The starting design was a nanobody of 119 residues, set against a CBS domain-containing protein from Bowmanella.

Target sequence: MRIGDLPLRTVIRYVKTTDTLETARQQMLKTNVSSLLVVDSQAAPKAILTSRDMLKVSSTEHVPIASLASRPLLTLSEDADMRQACSLMLEHGCHHVVVVRNEDVVGVLSSLDIVAYYLSL

Starting nanobody: QVQLQESGGGLVQAGGSLRLSCAASGTDLRKFIVGWYRQAPGKQREWVAGINPDGSSYYADFVKGRFTISRDNAKNTVFLQMNSLKPEDTAVYYCNRLRISSSSSGGPWGKGTQVTVSS

Numbering is sequential along each chain and follows no antibody scheme. All the structures and binding effects described here came from prediction, and none from an experiment.

The binder's CDR3 lay along the target's 103 to 105 stretch. Its Arg97 formed a salt bridge with target Asp104, its Arg99 bridged to Glu103 and Asp104, and its Leu98 and Ile100 made backbone hydrogen bonds with Val105 and Glu103, respectively. From CDR1, Phe32 rested on target Asp104 and Val106, and Ile33 on Ile12. CDR2 and framework Trp47 covered the target's Thr10, Val11 and Tyr14. Each variant was compared with the parent sequence, meaning the best design up to that point.

Carrying Leu98 to Phe, the binder was predicted to bind about like the parent sequence. This CDR3 leucine had packed against target Pro45 and Val105. The ring kept those contacts and the backbone hydrogen bond, and also reached target Tyr14, Leu37, Val39 and Ala43. The hydrophobic patch apparently had room for it, but the extra contact brought no clear gain, so Leu98 stayed.

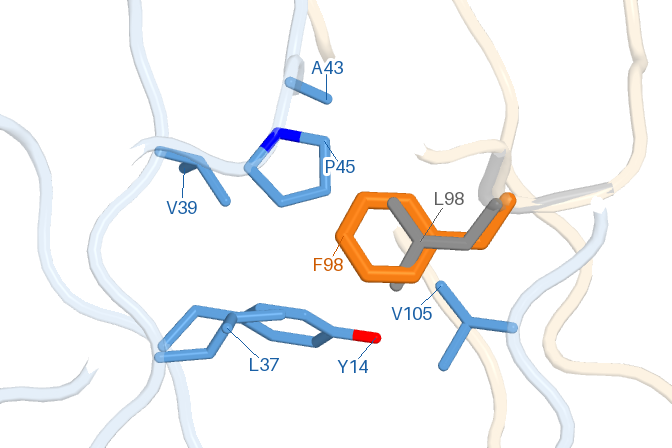
Leu98 to Phe near target Tyr14, Pro45 and Val105, with the old side chain gray, the new one orange and target residues blue. Here and below, any dashes link polar atoms that lie close in one sampled model; the discussion ignores those that don't recur across predictions.

For Phe32 to Gly with Ser104 to Asn, the predicted outcome was essentially unchanged affinity. Glycine gave up the ring's packing on target Asp104 and Val106 and only grazed Val105. In CDR3, serine had brushed target Gln42, and asparagine found no lasting partner. Neither side chain seemed essential, and the pair was not kept.

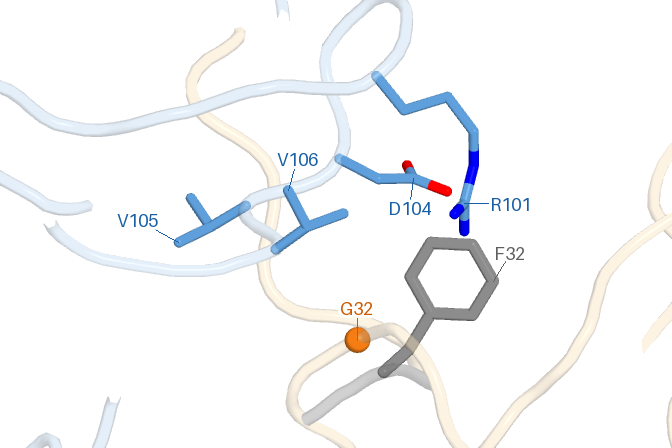
Phe32 to Gly, with target Arg101, Asp104, Val105 and Val106.

With Arg97 to Gly, modeled binding dropped sharply. The variant could not be placed on the target with confidence, so it was discarded. Glycine removed both the salt bridge and the packing against target Asp104, and may also have loosened the base of CDR3.

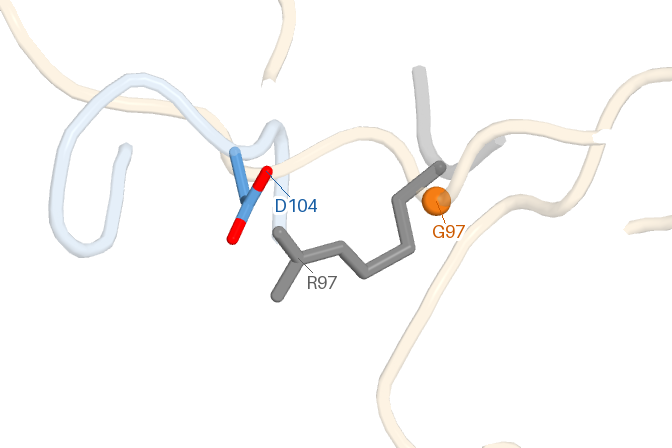
Arg97 to Gly beside target Asp104, with the variant overlaid on the earlier pose.

Pro53 to Arg with Tyr58 to Asn appeared to improve predicted binding. In CDR2, proline had touched target Thr10, whereas arginine lay against Val106. Tyrosine had simply packed on target Tyr14, while asparagine packed on Arg13 and Tyr14 and hydrogen bonded to the Ile12 backbone. Binder Ser57 also gained a backbone hydrogen bond to target Arg13. A small amide suits the exposed edge of a strand, though either substitution could have supplied the gain. Both entered the parent sequence.

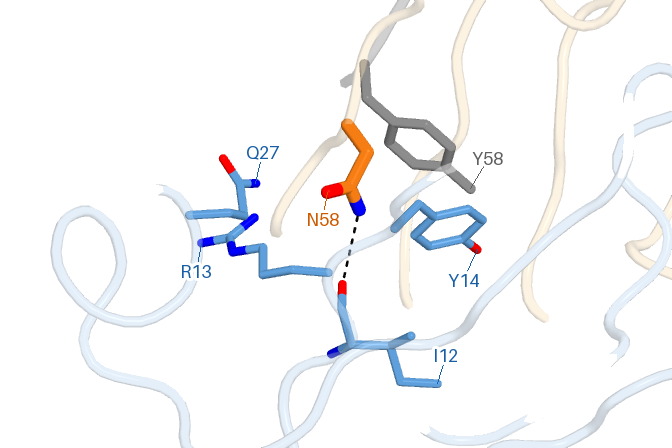
Tyr58 to Asn, with target Ile12, Arg13 and Tyr14.

When Ser102 to Thr was modeled, the complex was largely unaffected. This CDR3 serine had only skimmed target Asp40, Gln42, Ala44 and Lys46, and threonine made no consistent contact. There was probably little to lose, and serine was retained.

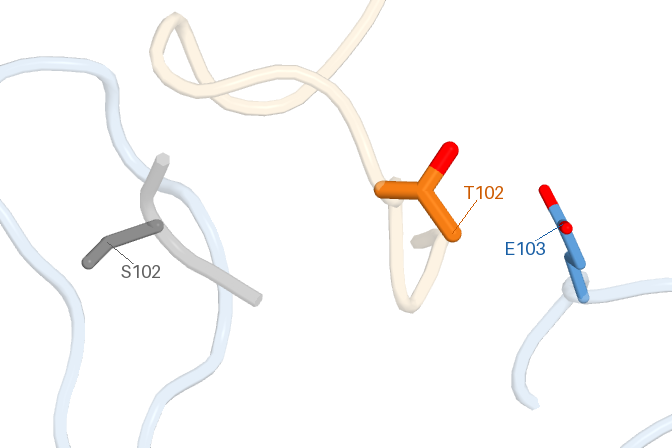
Ser102 to Thr near target Glu103, with the old binder overlaid on the new pose.

Modeling suggested that, with Ile33 to Glu and Arg99 to Pro, the binder lost much of its affinity. No reliable pose emerged. Glutamate put a charge where isoleucine now packed on target Val105. Proline removed the salt bridges to target Glu103 and Asp104 and constrained the backbone between two hydrogen-bonded residues. Either could have been responsible, and both were dropped.

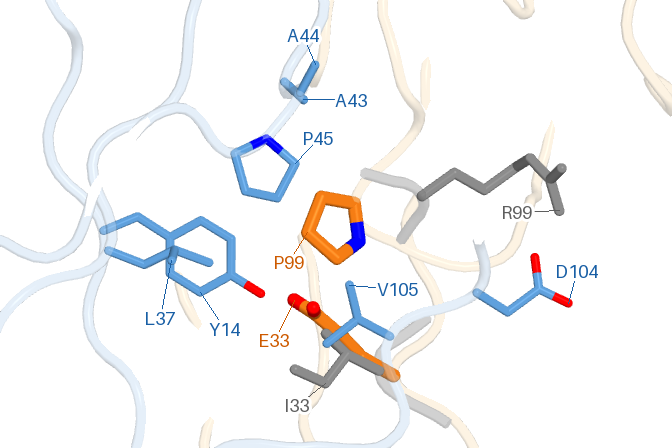
Arg99 to Pro and Ile33 to Glu, overlaid on the earlier pose, with target Tyr14, Pro45, Asp104 and Val105.

Carrying Ser56 to Tyr and Arg99 to Trp, the binder was predicted to bind far worse than the parent sequence. Its placement was uncertain, and the pair was rejected. The CDR2 serine had scarcely touched target Val11 and Arg13, whereas the arginine had engaged Glu103 and Asp104. A bulky, mostly nonpolar indole plausibly made a poor partner for those two carboxylates.

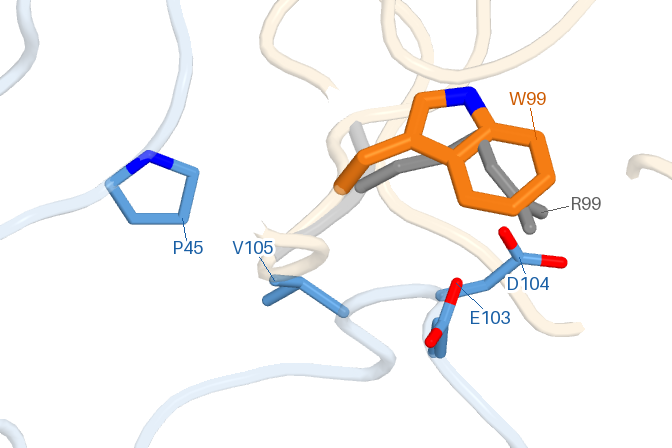
Arg99 to Trp, with target Pro45, Glu103, Asp104 and Val105.

For Asn52 to Trp, the predicted outcome was a loss of affinity. Asparagine had hydrogen bonded to the backbone of target Ile12. Tryptophan bonded to the Thr10 backbone instead and packed on Thr10 and Gly107, while binder Arg53 found a salt bridge with target Glu78. However, binder Ser57 lost its bond to target Arg13, and Trp47 its packing on target Ala43. The large ring seemed to shift CDR2 along the target, and Asn52 stayed.

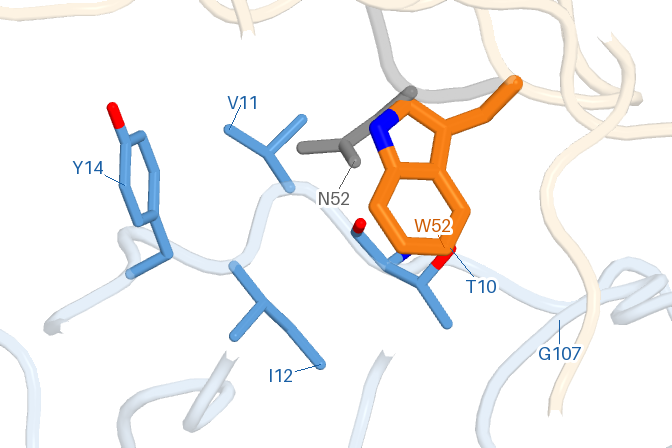
Asn52 to Trp, with target Thr10, Ile12 and Gly107.

With Ser56 to Tyr alone, modeled binding held steady. Tyrosine replaced faint contacts to target Val11 and Arg13 with no stable ones, although binder Arg53 gained hydrogen bonds to the target backbone at Gly4 and Leu6. The substitution was not kept, but its neutrality pointed to Arg99 to Trp as the likely cause of the earlier pair's loss.

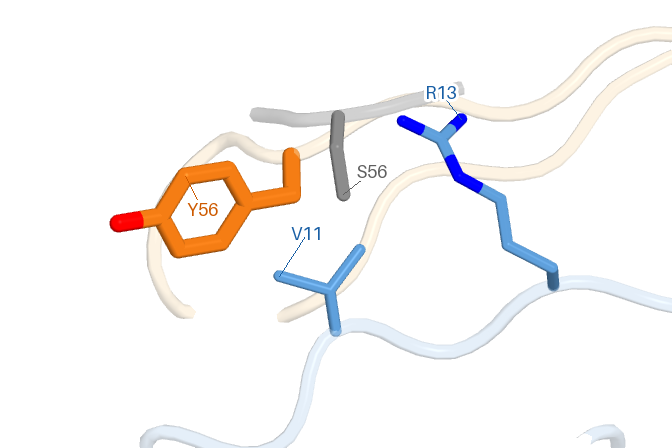
Ser56 to Tyr, with target Val11 and Arg13.

Arg97 to Glu appeared to impair predicted binding. Glutamate still packed on target Asp104, but the salt bridge became a close approach of two negative charges. New contacts from binder Tyr37 to target Gln42 and from binder Ser102 to target Asp40 evidently did not compensate, so arginine remained. The loss was smaller than with glycine, hinting that a side chain here mattered beyond its charge.

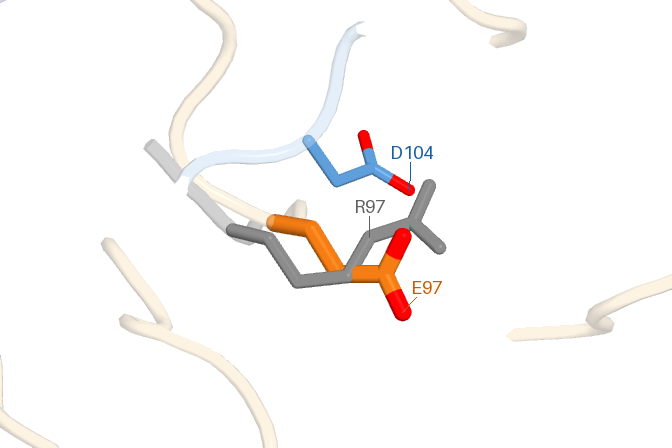
Arg97 to Glu, facing target Asp104.

When Ile33 to Arg and Arg53 to Val were modeled together, the complex was strongly destabilized. With no trustworthy pose, the pair was set aside. Isoleucine had packed on target Val105, and arginine on Val106. A charge at position 33 may again have been unwelcome, but valine also shortened the reach of position 53, and the effects could not be separated.

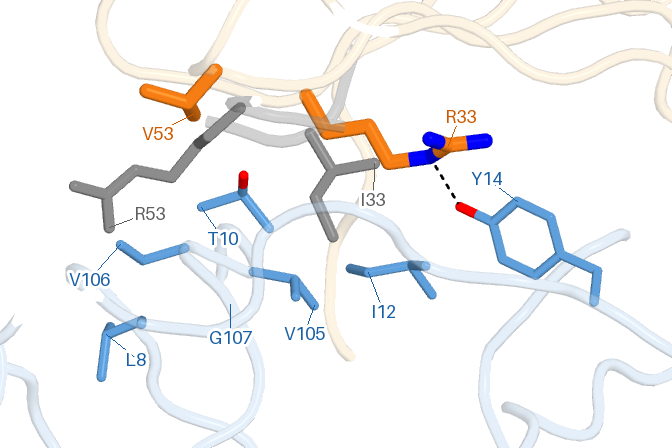
Ile33 to Arg and Arg53 to Val, with target Ile12, Val105 and Val106.

Modeling suggested that, with Phe32 to Tyr and Ser101 to Arg, the binder gained affinity. Tyrosine kept the ring's packing on target Arg101 and Asp104 but lost Val106. In CDR3, serine had hardly reached target Ala44 and Glu103, whereas arginine packed on Glu103 and formed a salt bridge with it. That charge pair was the more obvious explanation, though it was not tested alone. Both substitutions were carried forward.

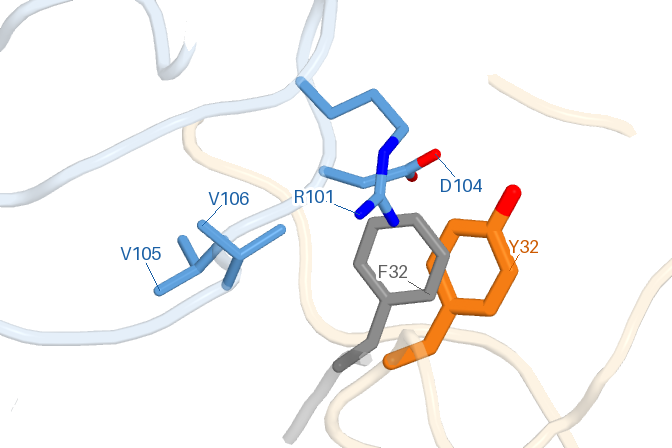
Phe32 to Tyr, with target Arg101, Asp104 and Val106.

Carrying Tyr32 to Phe and Ile100 to Val, the binder was predicted to bind worse than the parent sequence. Phenylalanine held target Asp104 but lost the target's Arg101. Valine kept isoleucine's contacts with target Val100 and Glu103, including the backbone bond, and added Leu73. Elsewhere, CDR2 gained bonds to target Thr10, while binder Trp47 lost a backbone bond to target Ser41 and Leu98 lost target Ala43. This suggested a shift in seating, with no clear culprit, and neither change was kept.

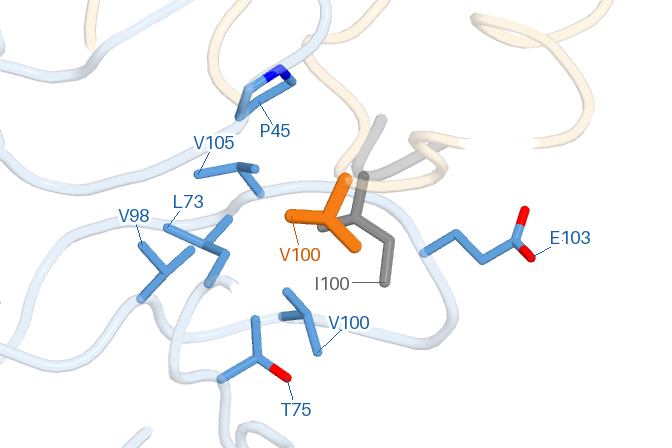
Ile100 to Val, with target Leu73, Val100 and Glu103.

For Arg97 to Lys, the predicted outcome was lower affinity. Lysine preserved both the packing and the salt bridge with target Asp104. Binder Ile100 gained target Val105 and Leu98 lost target Ala43, so the contacts did not readily explain the decline. Arginine's flat guanidinium, which can offer two hydrogen bonds to one carboxylate, may have fitted better, and it stayed.

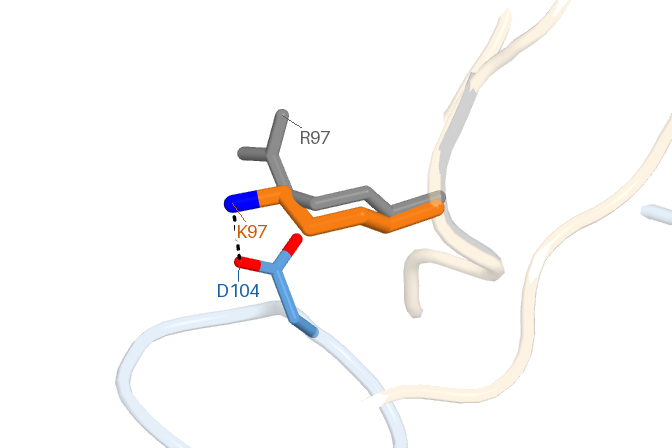
Arg97 to Lys, facing target Asp104.

With Arg99 to Phe and Ile100 to Val, modeled binding fell steeply. Phenylalanine left the acidic pair for the target's hydrophobic patch around Tyr14, Leu37, Val39 and Val105, and took up backbone bonds with Ala43 and Val105. Valine lost the backbone bond to target Glu103, which binder Arg101 now made. CDR3 seemed to have slipped by one residue, and binder Ile33, Arg53 and Ser57 all lost contacts. The pair was discarded.

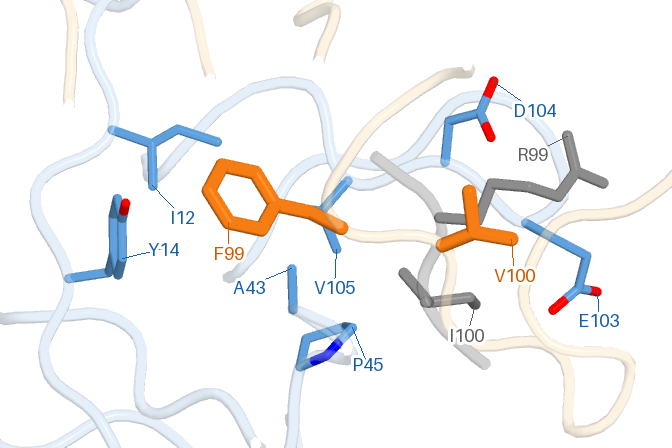
Arg99 to Phe and Ile100 to Val, with target Tyr14, Ala43, Glu103 and Val105.

Arg99 to His appeared to improve predicted binding. The two salt bridges gave way to a hydrogen bond with target Asp104, and binder Lys31 lost a backbone bond to the target's Arg101. In return, binder Ile33 gained a backbone bond with target Val105, Tyr32 packed on target Val106, and Asn52 on target Ile12. A compact polar ring may have satisfied the acid while letting the other loops settle closer. His99 joined the parent sequence.

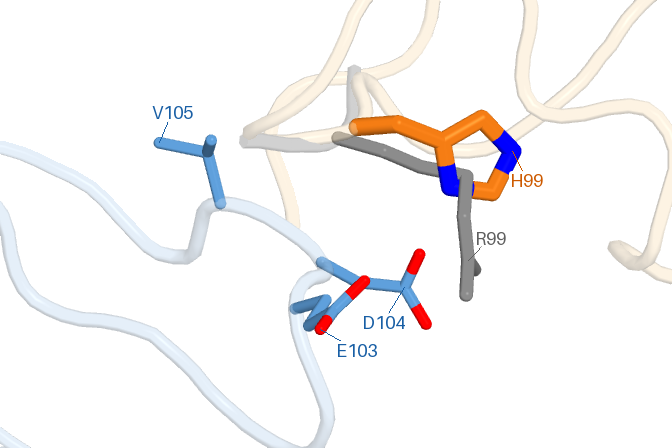
Arg99 to His, with target Glu103, Asp104 and Val105.

When Tyr32 to Phe and Leu98 to Met were modeled, the complex was stabilized. Phenylalanine touched the same target residues as tyrosine. Methionine kept leucine's packing on target Ala43 and Val105 and its backbone bond, and added Tyr14 and Pro45. Its flexible chain may have fitted the patch better than leucine or a rigid ring, though it was not tested alone. Both substitutions were kept.

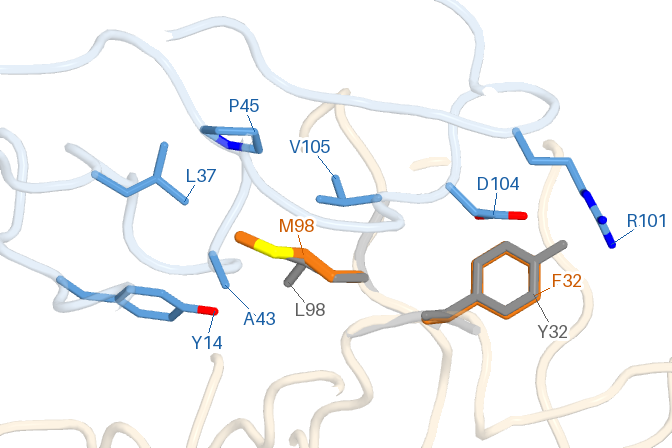
Leu98 to Met and Tyr32 to Phe, with target Tyr14, Pro45, Asp104 and Val105.

Modeling suggested that, with Ser56 to Gly and Asn58 to Phe, the binder lost affinity. Glycine gave up only a glancing contact with target Arg13. Phenylalanine still packed on target Tyr14 but could not make asparagine's hydrogen bonds to the Ile12 and Tyr14 backbone. Binder Asn52 gained a bond to target Tyr14, but Trp47 lost its packing there and Ser57 its bond to target Arg13. Losing the amide probably mattered most, although glycine could have loosened the loop. Neither was adopted.

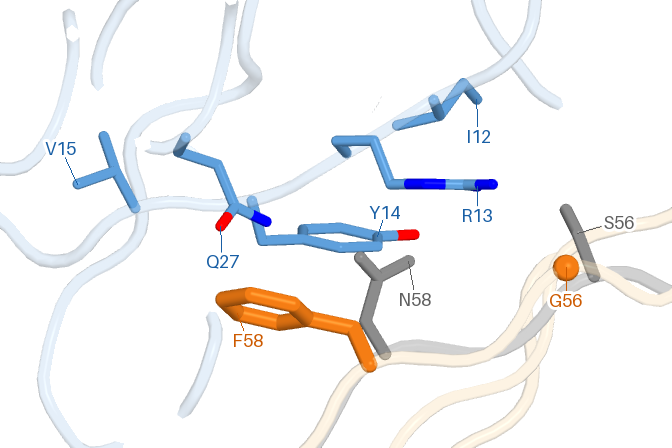
Asn58 to Phe and Ser56 to Gly, with target Ile12, Arg13 and Tyr14.

The best design overall differed from the start by Pro53 to Arg, Tyr58 to Asn, Leu98 to Met, Arg99 to His and Ser101 to Arg, with position 32 back at phenylalanine. It had a confidently modeled interface and was predicted to bind far better than the starting design.

Final nanobody: QVQLQESGGGLVQAGGSLRLSCAASGTDLRKFIVGWYRQAPGKQREWVAGINRDGSSNYADFVKGRFTISRDNAKNTVFLQMNSLKPEDTAVYYCNRMHIRSSSSGGPWGKGTQVTVSS

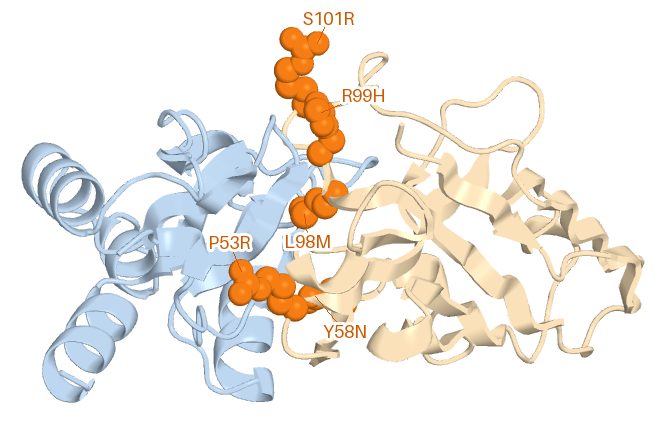
The final complex, with the target pale blue, the binder pale orange and the side chains that differ from the start as orange spheres.

For this target, the predictions favored backbone pairing with Glu103 and Val105, supported by well-matched side chains. Opposite target Asp104, binder position 97 did best with arginine, and even lysine fell short. Position 99 preferred histidine, which in the final design hydrogen bonded to target Glu103 and Asp104, while arginine at 101 supplied a salt bridge to Glu103. The target's Tyr14, Ala43, Pro45 and Val105 patch suited a hydrophobic residue at 98, with methionine in the best design. Along target Ile12 to Tyr14, the predictions favored small hydrogen-bonding side chains, namely asparagine at binder positions 52 and 58.

Paired substitutions gave weaker support for keeping Ile33 against target Val105, Arg53 against target Val106, and Ile100 beside target Glu103. Binder positions 32, 56, 102 and 104 looked more forgiving. The changes to avoid, by these predictions, were replacing Arg97 and putting tryptophan at 52, and probably also a charge at 33, phenylalanine at 58, or proline, tryptophan or phenylalanine at 99.